# A nanobody against a cyanobacterial ribonuclease H

The target is ribonuclease H from Cyanobacteriota, possibly a single domain of it, and the binder is a 121-residue nanobody. All structures and binding effects described here are computed predictions, not measurements.

Target sequence: MNETTNELVENMPREQRVGQLRNLIETLHIADEVANKGYLITSSELADLMDINASAVTSRGDHWVWRNWVVSRVRREGNQSAIRFC

Starting nanobody: QVQLQESGGGLEQPGGSLRLSCATSGVIYSINLMGWYRQAPGKQRELVATFFSNGNTYYADFVEGRFTISRDNAKNTVYLQMNGLRPEDTAVYYCHAFLRTSRGSPPEQYWGQGTQVTVSS

Backbone model:
Amino acid sequence: MNETTNELVENMPREQRVGQLRNLIETLHIADEVANKGYLITSSELADLMDINASAVTSRGDHWVWRNWVVSRVRREGNQSAIRFC
Amino acid sequence: QVQLQESGGGLEQPGGSLRLSCATSGVIYSINLMGWYRQAPGKQRELVATFFSNGNTYYADFVEGRFTISRDNAKNTVYLQMNGLRPEDTAVYYCHAFLRTSRGSPPEQYWGQGTQVTVSS
């Protein structure tokens, strides 16, 4: 019986784990810049930033909490929304 | 305990004006946004206006330029100046906020108890 195979399937290599941490940091920097500069982004761009389906963004209410930000829908534009962080 | 307290509601004639105030009390680390919702009898609560921490504002389409939201930075108080009042503006107006009570906590939502605005011809 080979326990090593199950461990390899269940565990992510260190380099891949470090890469995911870098992606997280980049995501946090983007969110921080959007909030501080007052940029508006689309609901599709927000979905990409949060790594979720666009439908999960559009089904939310006027305001919701993501990490340390409040994310707000401030205008509807067809099947998209303009989104503000603060 | 953070609390929001509205004031300034009342009875007005069409075309008249009212100014709503919402004061915060309690220990507050930071305020992400403050704003106003309203609810008429038999209707769902709807967003009226938002004042964001960076000074930007949002207004629902039905406001049509008649209301102005503002904030007194020194007092953590938000105002809604309501001009050109119409009978359809009749509702209970609720102050709301998202704010953090400590450096380590995420934002949480808070609501006031509401203040009645009645516009009758």

Residues are numbered sequentially along each chain, without an antibody numbering scheme.

The starting design lies across a set of target strands. From CDR1, Asn32 and Leu33 meet the target's Val70 and Cys86, and Leu33 also reaches His63. In CDR2, Thr50 touches the target's His63, while Phe52, Asn56 and Tyr58 cover the patch formed by its Ser72, Val74 and Arg84. From CDR3, Phe98 and Pro107 rest on the target's Val65 and Val70. The framework residues Tyr37 and Leu47 meet the target's loop residue Asp62.

Each trial makes one substitution in the best design so far and is compared with that design.

## Trial 1: p.Asn32Arg

With p.Asn32Arg in CDR1, the nanobody comes out behind in the prediction. Asn32 packs against the target's Val70 and Cys86 and hydrogen-bonds to the Cys86 backbone. The arginine variant has no reliable pose, so its contacts cannot be read. A long, positively charged side chain may suit this largely nonpolar spot poorly. Asparagine stays.

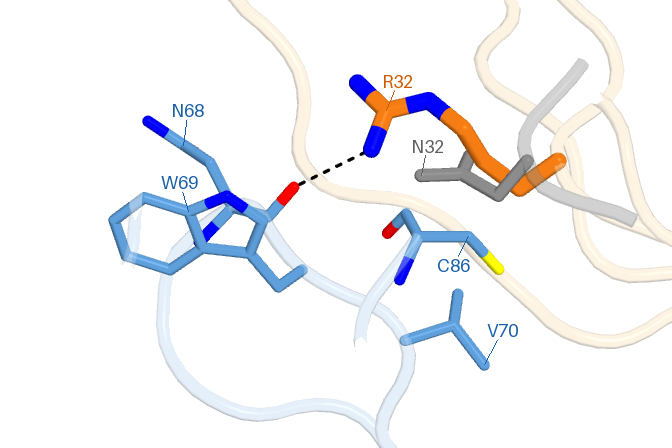
Close-up of p.Asn32Arg, with the old side chain in gray, the new one in orange and the target's Asn68, Trp69, Val70 and Cys86 in blue. Throughout, dashed lines are the polar contacts of just the one model drawn; the text goes by what most predictions agree on, which may be fewer bonds.

## Trial 2: p.Phe52Ile

The CDR2 substitution p.Phe52Ile comes out behind in the prediction and is dropped. Phenylalanine spans the target's Ser72, Val74 and Arg84, whereas isoleucine reaches only Arg84 and Cys86. The binder gains contacts with the target's Asn68, but its framework leaves Asp62 and its Asn56 leaves Arg84. A branched side chain apparently cannot replace the flat ring, even though both are hydrophobic.

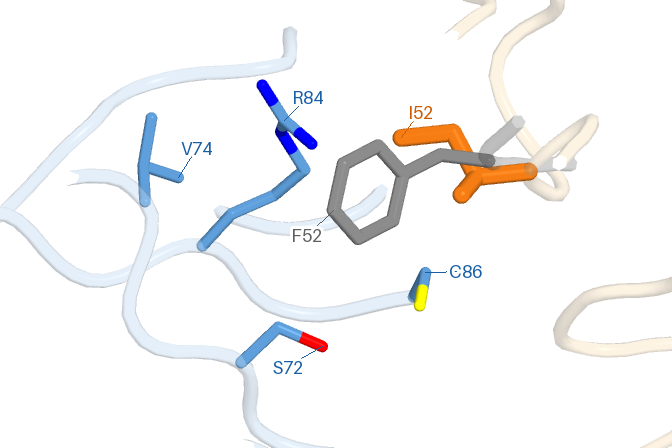
The p.Phe52Ile substitution beside the target's Ser72, Val74, Arg84 and Cys86.

## Trial 3: p.Phe98Tyr

In CDR3, p.Phe98Tyr comes out far behind in the prediction. Phe98 lies against the target's His63, Val65 and Val70, and with tyrosine the complex cannot be placed with confidence. The only addition is a hydroxyl, which suggests that the site lacks either room or a hydrogen-bonding partner for it. Phenylalanine is kept.

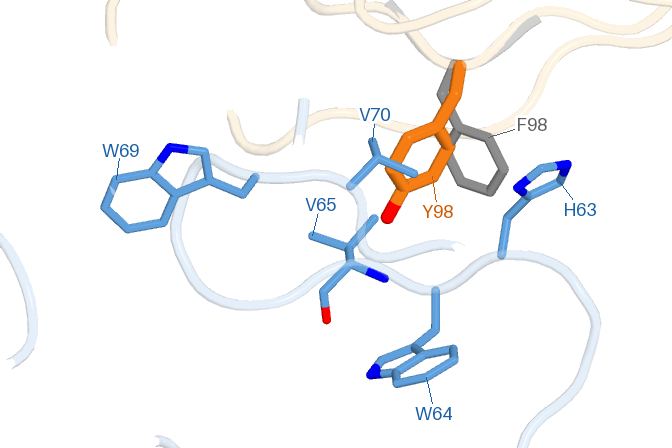
The p.Phe98Tyr variant laid onto the earlier design's pose, near the target's His63, Val65 and Val70.

## Trial 4: p.Asn56Ser

The prediction puts p.Asn56Ser, in CDR2, about level with the best design so far. Asparagine packs against the target's Arg84, and serine hydrogen-bonds to it instead. Either small polar residue seems an adequate neighbour for the arginine, and the substitution is not adopted.

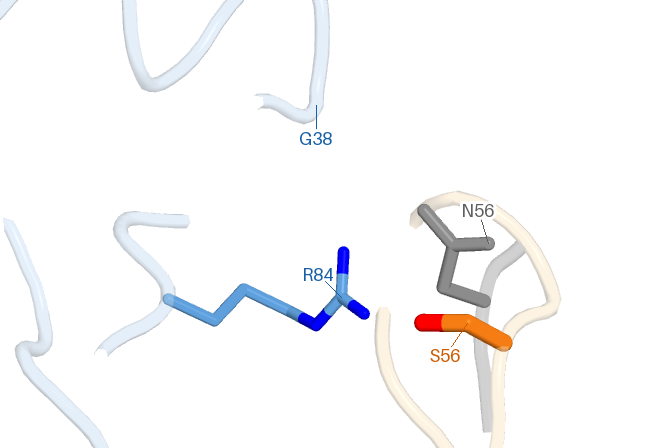
Close-up of p.Asn56Ser with the target's Gly38 and Arg84.

## Trial 5: p.Pro107Asn

With p.Pro107Asn in CDR3, the design comes out far behind in the prediction. Proline rests on the target's Val65, Asn68 and Val70, while the asparagine variant settles into no dependable arrangement. A polar amide is probably a poor cover for the valines, since it must shed water without finding new hydrogen bonds. Proline remains.

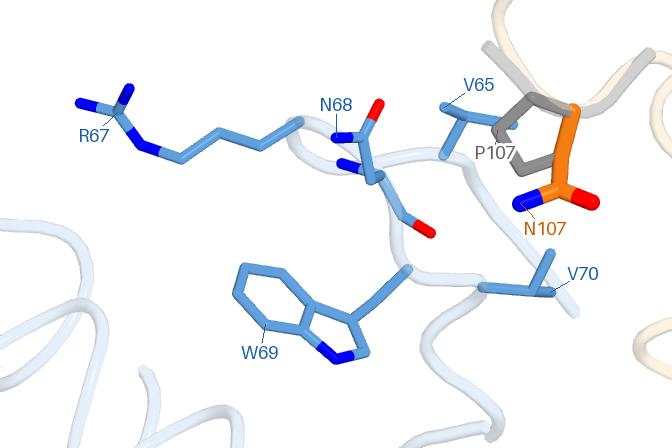
The p.Pro107Asn variant laid onto the earlier design's pose, near the target's Val65, Asn68, Trp69 and Val70.

## Trial 6: p.Ser105Thr

Also in CDR3, p.Ser105Thr comes out roughly even in the prediction. Serine makes no lasting contact with the target, and threonine only grazes its Asn68. An extra methyl group at the fringe of the interface appears to matter little, and serine stays.

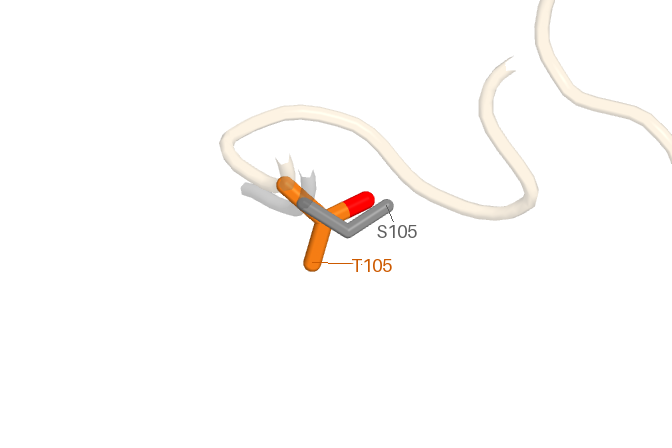
Close-up of p.Ser105Thr, with no target residue near enough to be drawn.

## Trial 7: p.Asn32Val

The substitution p.Asn32Val leaves the prediction essentially unchanged. Valine keeps the packing on the target's Val70 and Cys86 but cannot make asparagine's side-chain hydrogen bond, and the binder's Leu33 loses Cys86. Meanwhile, the binder's Thr50 hydrogen-bonds to the target's His63, Phe52 packs on that histidine, and Arg100 bonds to the target's Asn68 backbone. These gains may offset the losses. Valine is not carried forward.

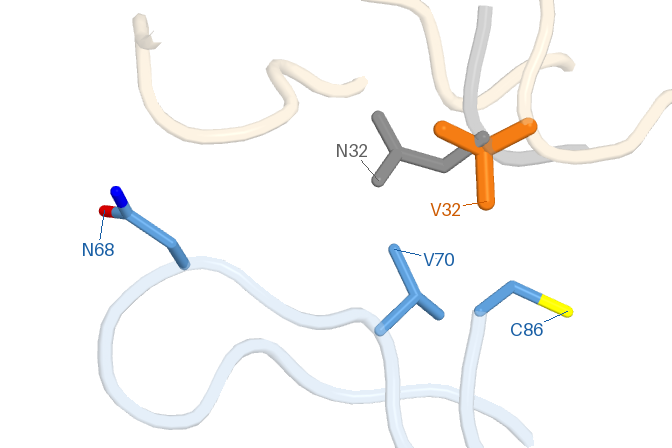
The p.Asn32Val substitution beside the target's Asn68, Val70 and Cys86.

## Trial 8: p.Asn32Pro

In the prediction, p.Asn32Pro comes out about level. Proline packs on the target's Val70 and Cys86 without the hydrogen bond, and the binder's Leu33 again loses Cys86. The binder's Phe52 gains the target's His63, and its Arg100 bonds to the target backbone at both Asn68 and Cys86, perhaps standing in for asparagine. The best design so far is unchanged.

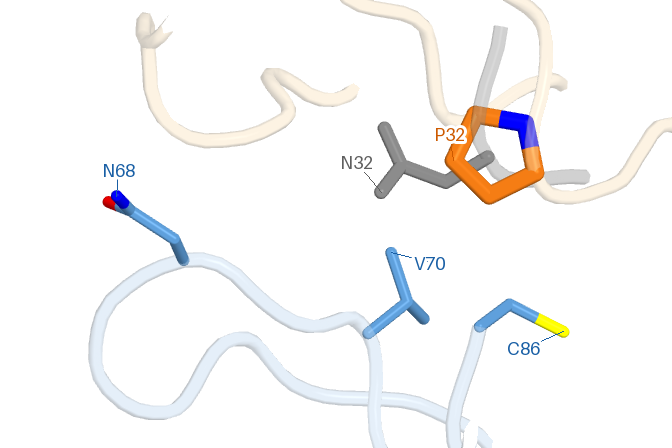
Close-up of p.Asn32Pro with the target's Asn68, Val70 and Cys86.

## Trial 9: p.Thr50Met

The design carrying p.Thr50Met in CDR2 comes out behind in the prediction. Threonine packs on the target's His63, and the methionine variant yields no trustworthy pose. Because the binder's Leu33 and Phe98 also converge on that histidine, a longer side chain may simply crowd the site. Threonine is retained.

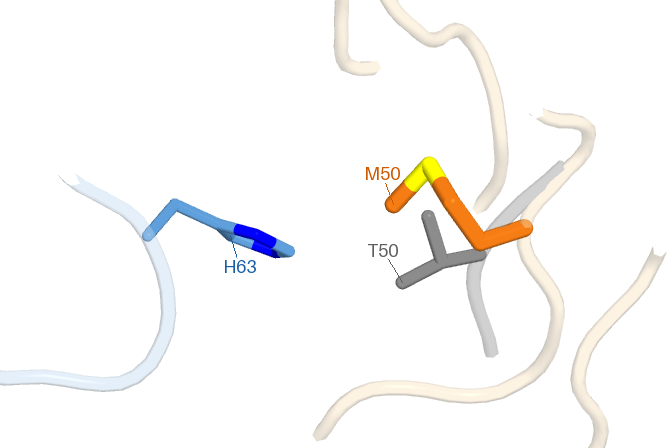
The p.Thr50Met substitution beside the target's His63.

## Trial 10: p.Phe52Asn

With p.Phe52Asn, the nanobody comes out behind in the prediction, so phenylalanine stays. Asparagine gives up the target's Ser72, Val74 and Arg84 and touches only Cys86. The binder's Asn32 and Asn54 gain hydrogen bonds to the target backbone at Asn68 and Ala35, respectively, but the framework loses Asp62. As with isoleucine, removing the ring seems to shift the whole binder.

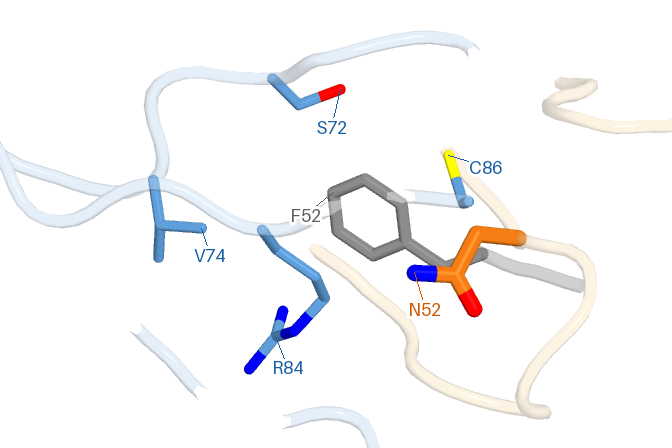
Close-up of p.Phe52Asn with the target's Ser72, Val74, Arg84 and Cys86.

## Trial 11: p.Phe98Ser

The substitution p.Phe98Ser comes out far behind in the prediction and is discarded. No convincing pose remains. Serine is presumably too small and polar to replace the ring against the target's His63, Val65 and Val70. Together with the tyrosine result, this points to a site that needs a closely fitting nonpolar group.

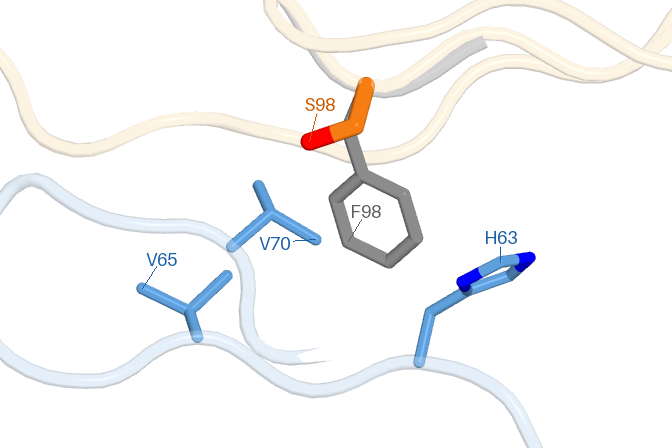
The p.Phe98Ser variant laid onto the earlier design's pose, near the target's His63, Val65 and Val70.

## Trial 12: p.Pro107Asp

For p.Pro107Asp, the design comes out far behind in the prediction, and proline stays. The variant's placement is too uncertain to read contacts from. A carboxylate would be costly to bury where proline meets the target's Val65 and Val70. Since neutral asparagine also fares badly, polarity in general is a likelier cause than charge alone.

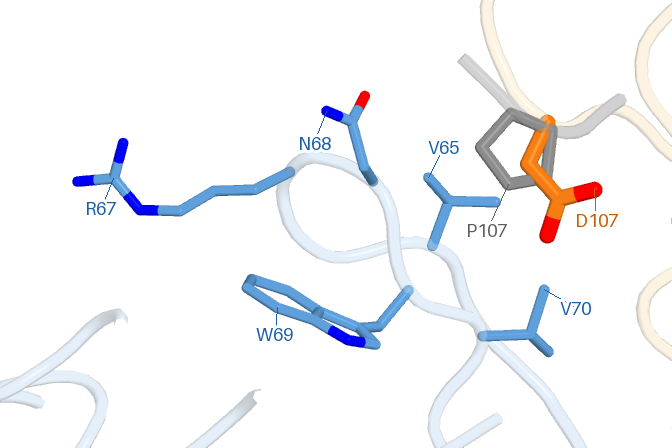
The p.Pro107Asp variant laid onto the earlier design's pose, near the target's Val65, Arg67, Asn68 and Val70.

## Trial 13: p.Phe52Tyr

The prediction for p.Phe52Tyr is about even with the best design so far. Tyrosine keeps the target's Ser72 and Arg84 and exchanges Val74 for Cys86. The aromatic ring, absent from isoleucine and asparagine, therefore looks more important than the Val74 contact itself. A hydroxyl is tolerated here, unlike at binder position 98, but phenylalanine is kept.

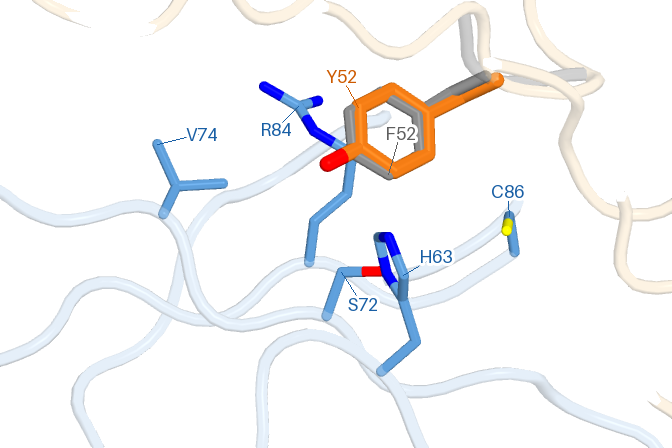
The p.Phe52Tyr substitution among the target's His63, Ser72, Val74, Arg84 and Cys86.

## Trial 14: p.Asn56Trp

With p.Asn56Trp, the design comes out behind in the prediction. Tryptophan keeps asparagine's contact with the target's Arg84 and adds Val74, while the binder's Phe52 gains the target's His63. The contacts do not explain the result, and they show that touching more of the target need not help. Asparagine remains.

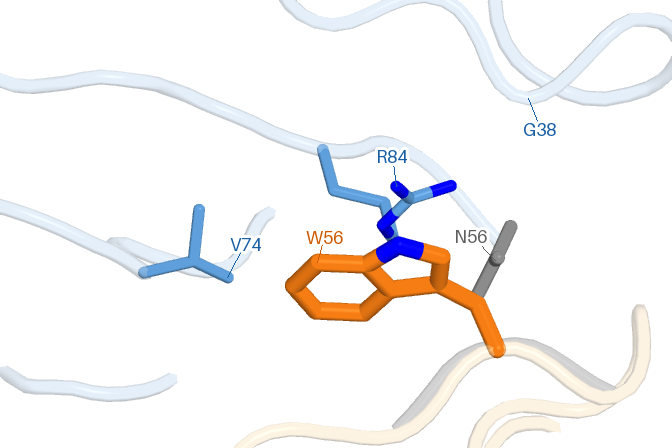
Close-up of p.Asn56Trp with the target's Gly38, Val74 and Arg84.

## Trial 15: p.Tyr58Asp

In CDR2, p.Tyr58Asp comes out ahead in the prediction. Tyrosine only packs on the target's Val74, whereas aspartate keeps that contact and adds a hydrogen bond to the backbone of the target's Arg75. A short carboxylate is a good acceptor for a backbone amide, and its charge may also suit this arginine-rich stretch. Asp58 becomes part of the best design so far.

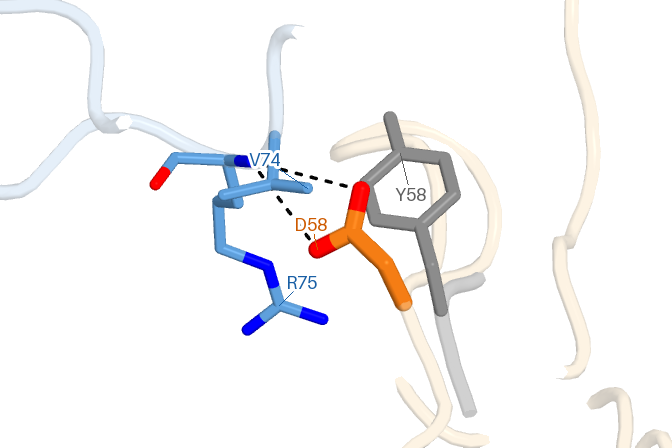
The p.Tyr58Asp substitution beside the target's Val74 and Arg75.

## Trial 16: p.Asn32Trp

Made on the Asp58 design, p.Asn32Trp comes out about level in the prediction and is not adopted. Tryptophan preserves asparagine's contacts with the target's Val70 and Cys86, including the hydrogen bond, and adds a bond to the Asn68 backbone. The binder's Thr50 gains a hydrogen bond to the target's His63, while its Leu33 loses Cys86. Since so large a residue fits, bulk alone is unlikely to explain the arginine result.

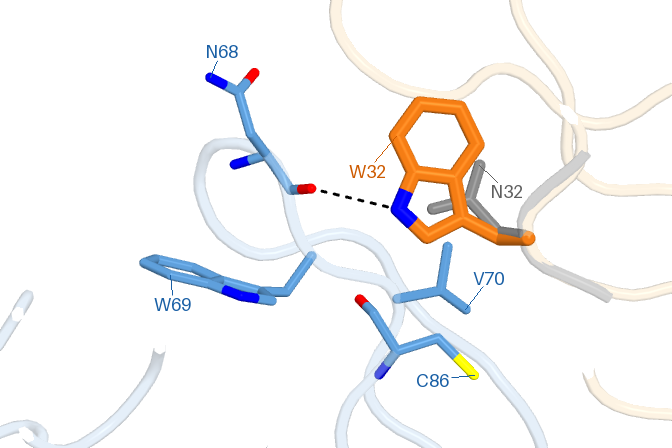
Close-up of p.Asn32Trp with the target's Asn68, Trp69, Val70 and Cys86.

## Trial 17: p.Pro107Ile

The substitution p.Pro107Ile comes out ahead in the prediction. In the Asp58 design, proline touches the target's Val65 and Val70. Isoleucine holds both and also reaches Trp69, probably covering this hydrophobic patch more fully. The result also suggests that asparagine and aspartate suffer from their polarity more than from losing proline's rigidity. Ile107 joins Asp58 in the best design so far.

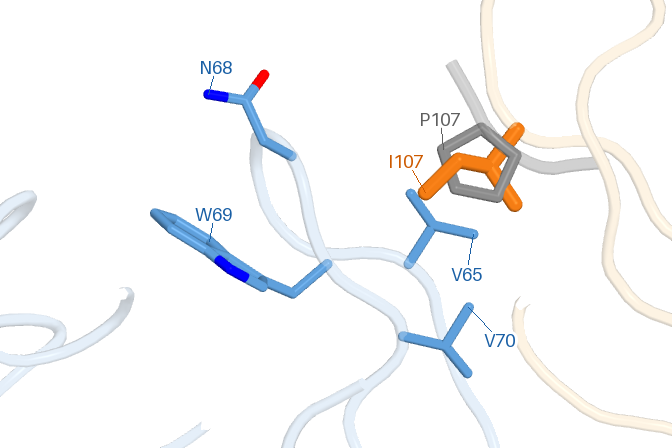
The p.Pro107Ile substitution among the target's Val65, Asn68, Trp69 and Val70.

## Trial 18: p.Asn32Pro

On the design with Asp58 and Ile107, p.Asn32Pro comes out behind in the prediction. Proline again packs on the target's Val70 and Cys86 without the hydrogen bond, and the binder's Leu33 loses Cys86. This time the binder's Tyr37 also loses its bond to the target's Asp62, and its Arg100 gains nothing in return. That may be why a substitution tolerated in trial 8 is costly here. Asparagine stays.

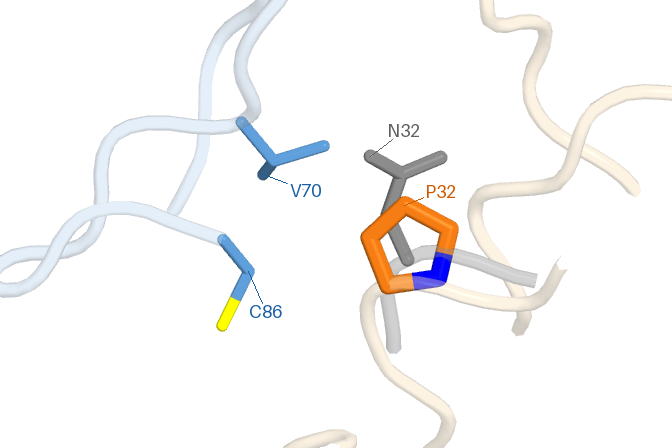
Close-up of p.Asn32Pro with the target's Val70 and Cys86.

## The final design

The best design overall is p.Tyr58Asp/p.Pro107Ile, which comes out far ahead of the starting nanobody in the prediction.

Final nanobody: QVQLQESGGGLEQPGGSLRLSCATSGVIYSINLMGWYRQAPGKQRELVATFFSNGNTDYADFVEGRFTISRDNAKNTVYLQMNGLRPEDTAVYYCHAFLRTSRGSPIEQYWGQGTQVTVSS

Its interface is modelled with moderate confidence. It includes a salt bridge between the binder's framework residue Asp61 and the target's Arg75, which the starting design lacks.

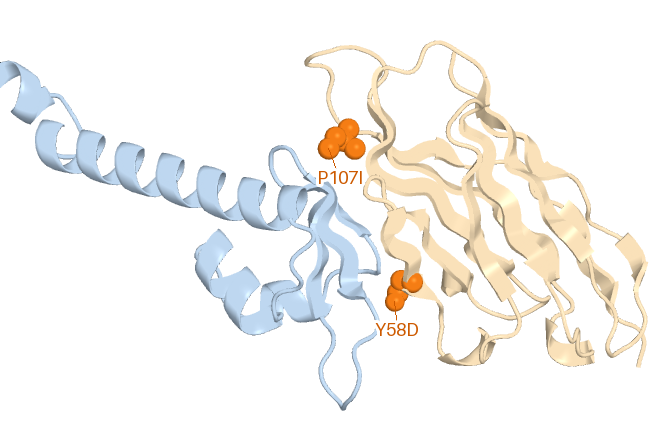
The whole final complex, with the target in pale blue, the binder in pale orange and the side chains that differ from the start as orange spheres.

## What this target wants from a binder

The predictions favor nonpolar cover for the target's Val65 and Val70. That means phenylalanine at binder position 98 and a hydrophobic residue at 107, where isoleucine also reaches the target's Trp69. Polar replacements at these positions cause the largest predicted losses, even when the change is only an added hydroxyl.

In CDR2, the predictions favor an aromatic ring at binder position 52, against the target's Ser72 and Arg84, and aspartate at 58, bonded to the target's Arg75 backbone. Threonine at binder position 50 and a small polar residue at 56 are preferred to the bulkier methionine and tryptophan tried there.

Binder position 32, facing the target's Val70 and Cys86, accepts several shapes, but none improves on asparagine. The predictions argue against arginine there, and against proline once Asp58 and Ile107 are in place. The framework contacts with the target's Asp62 also look worth preserving, since every variant seen to lose them comes out behind in the prediction.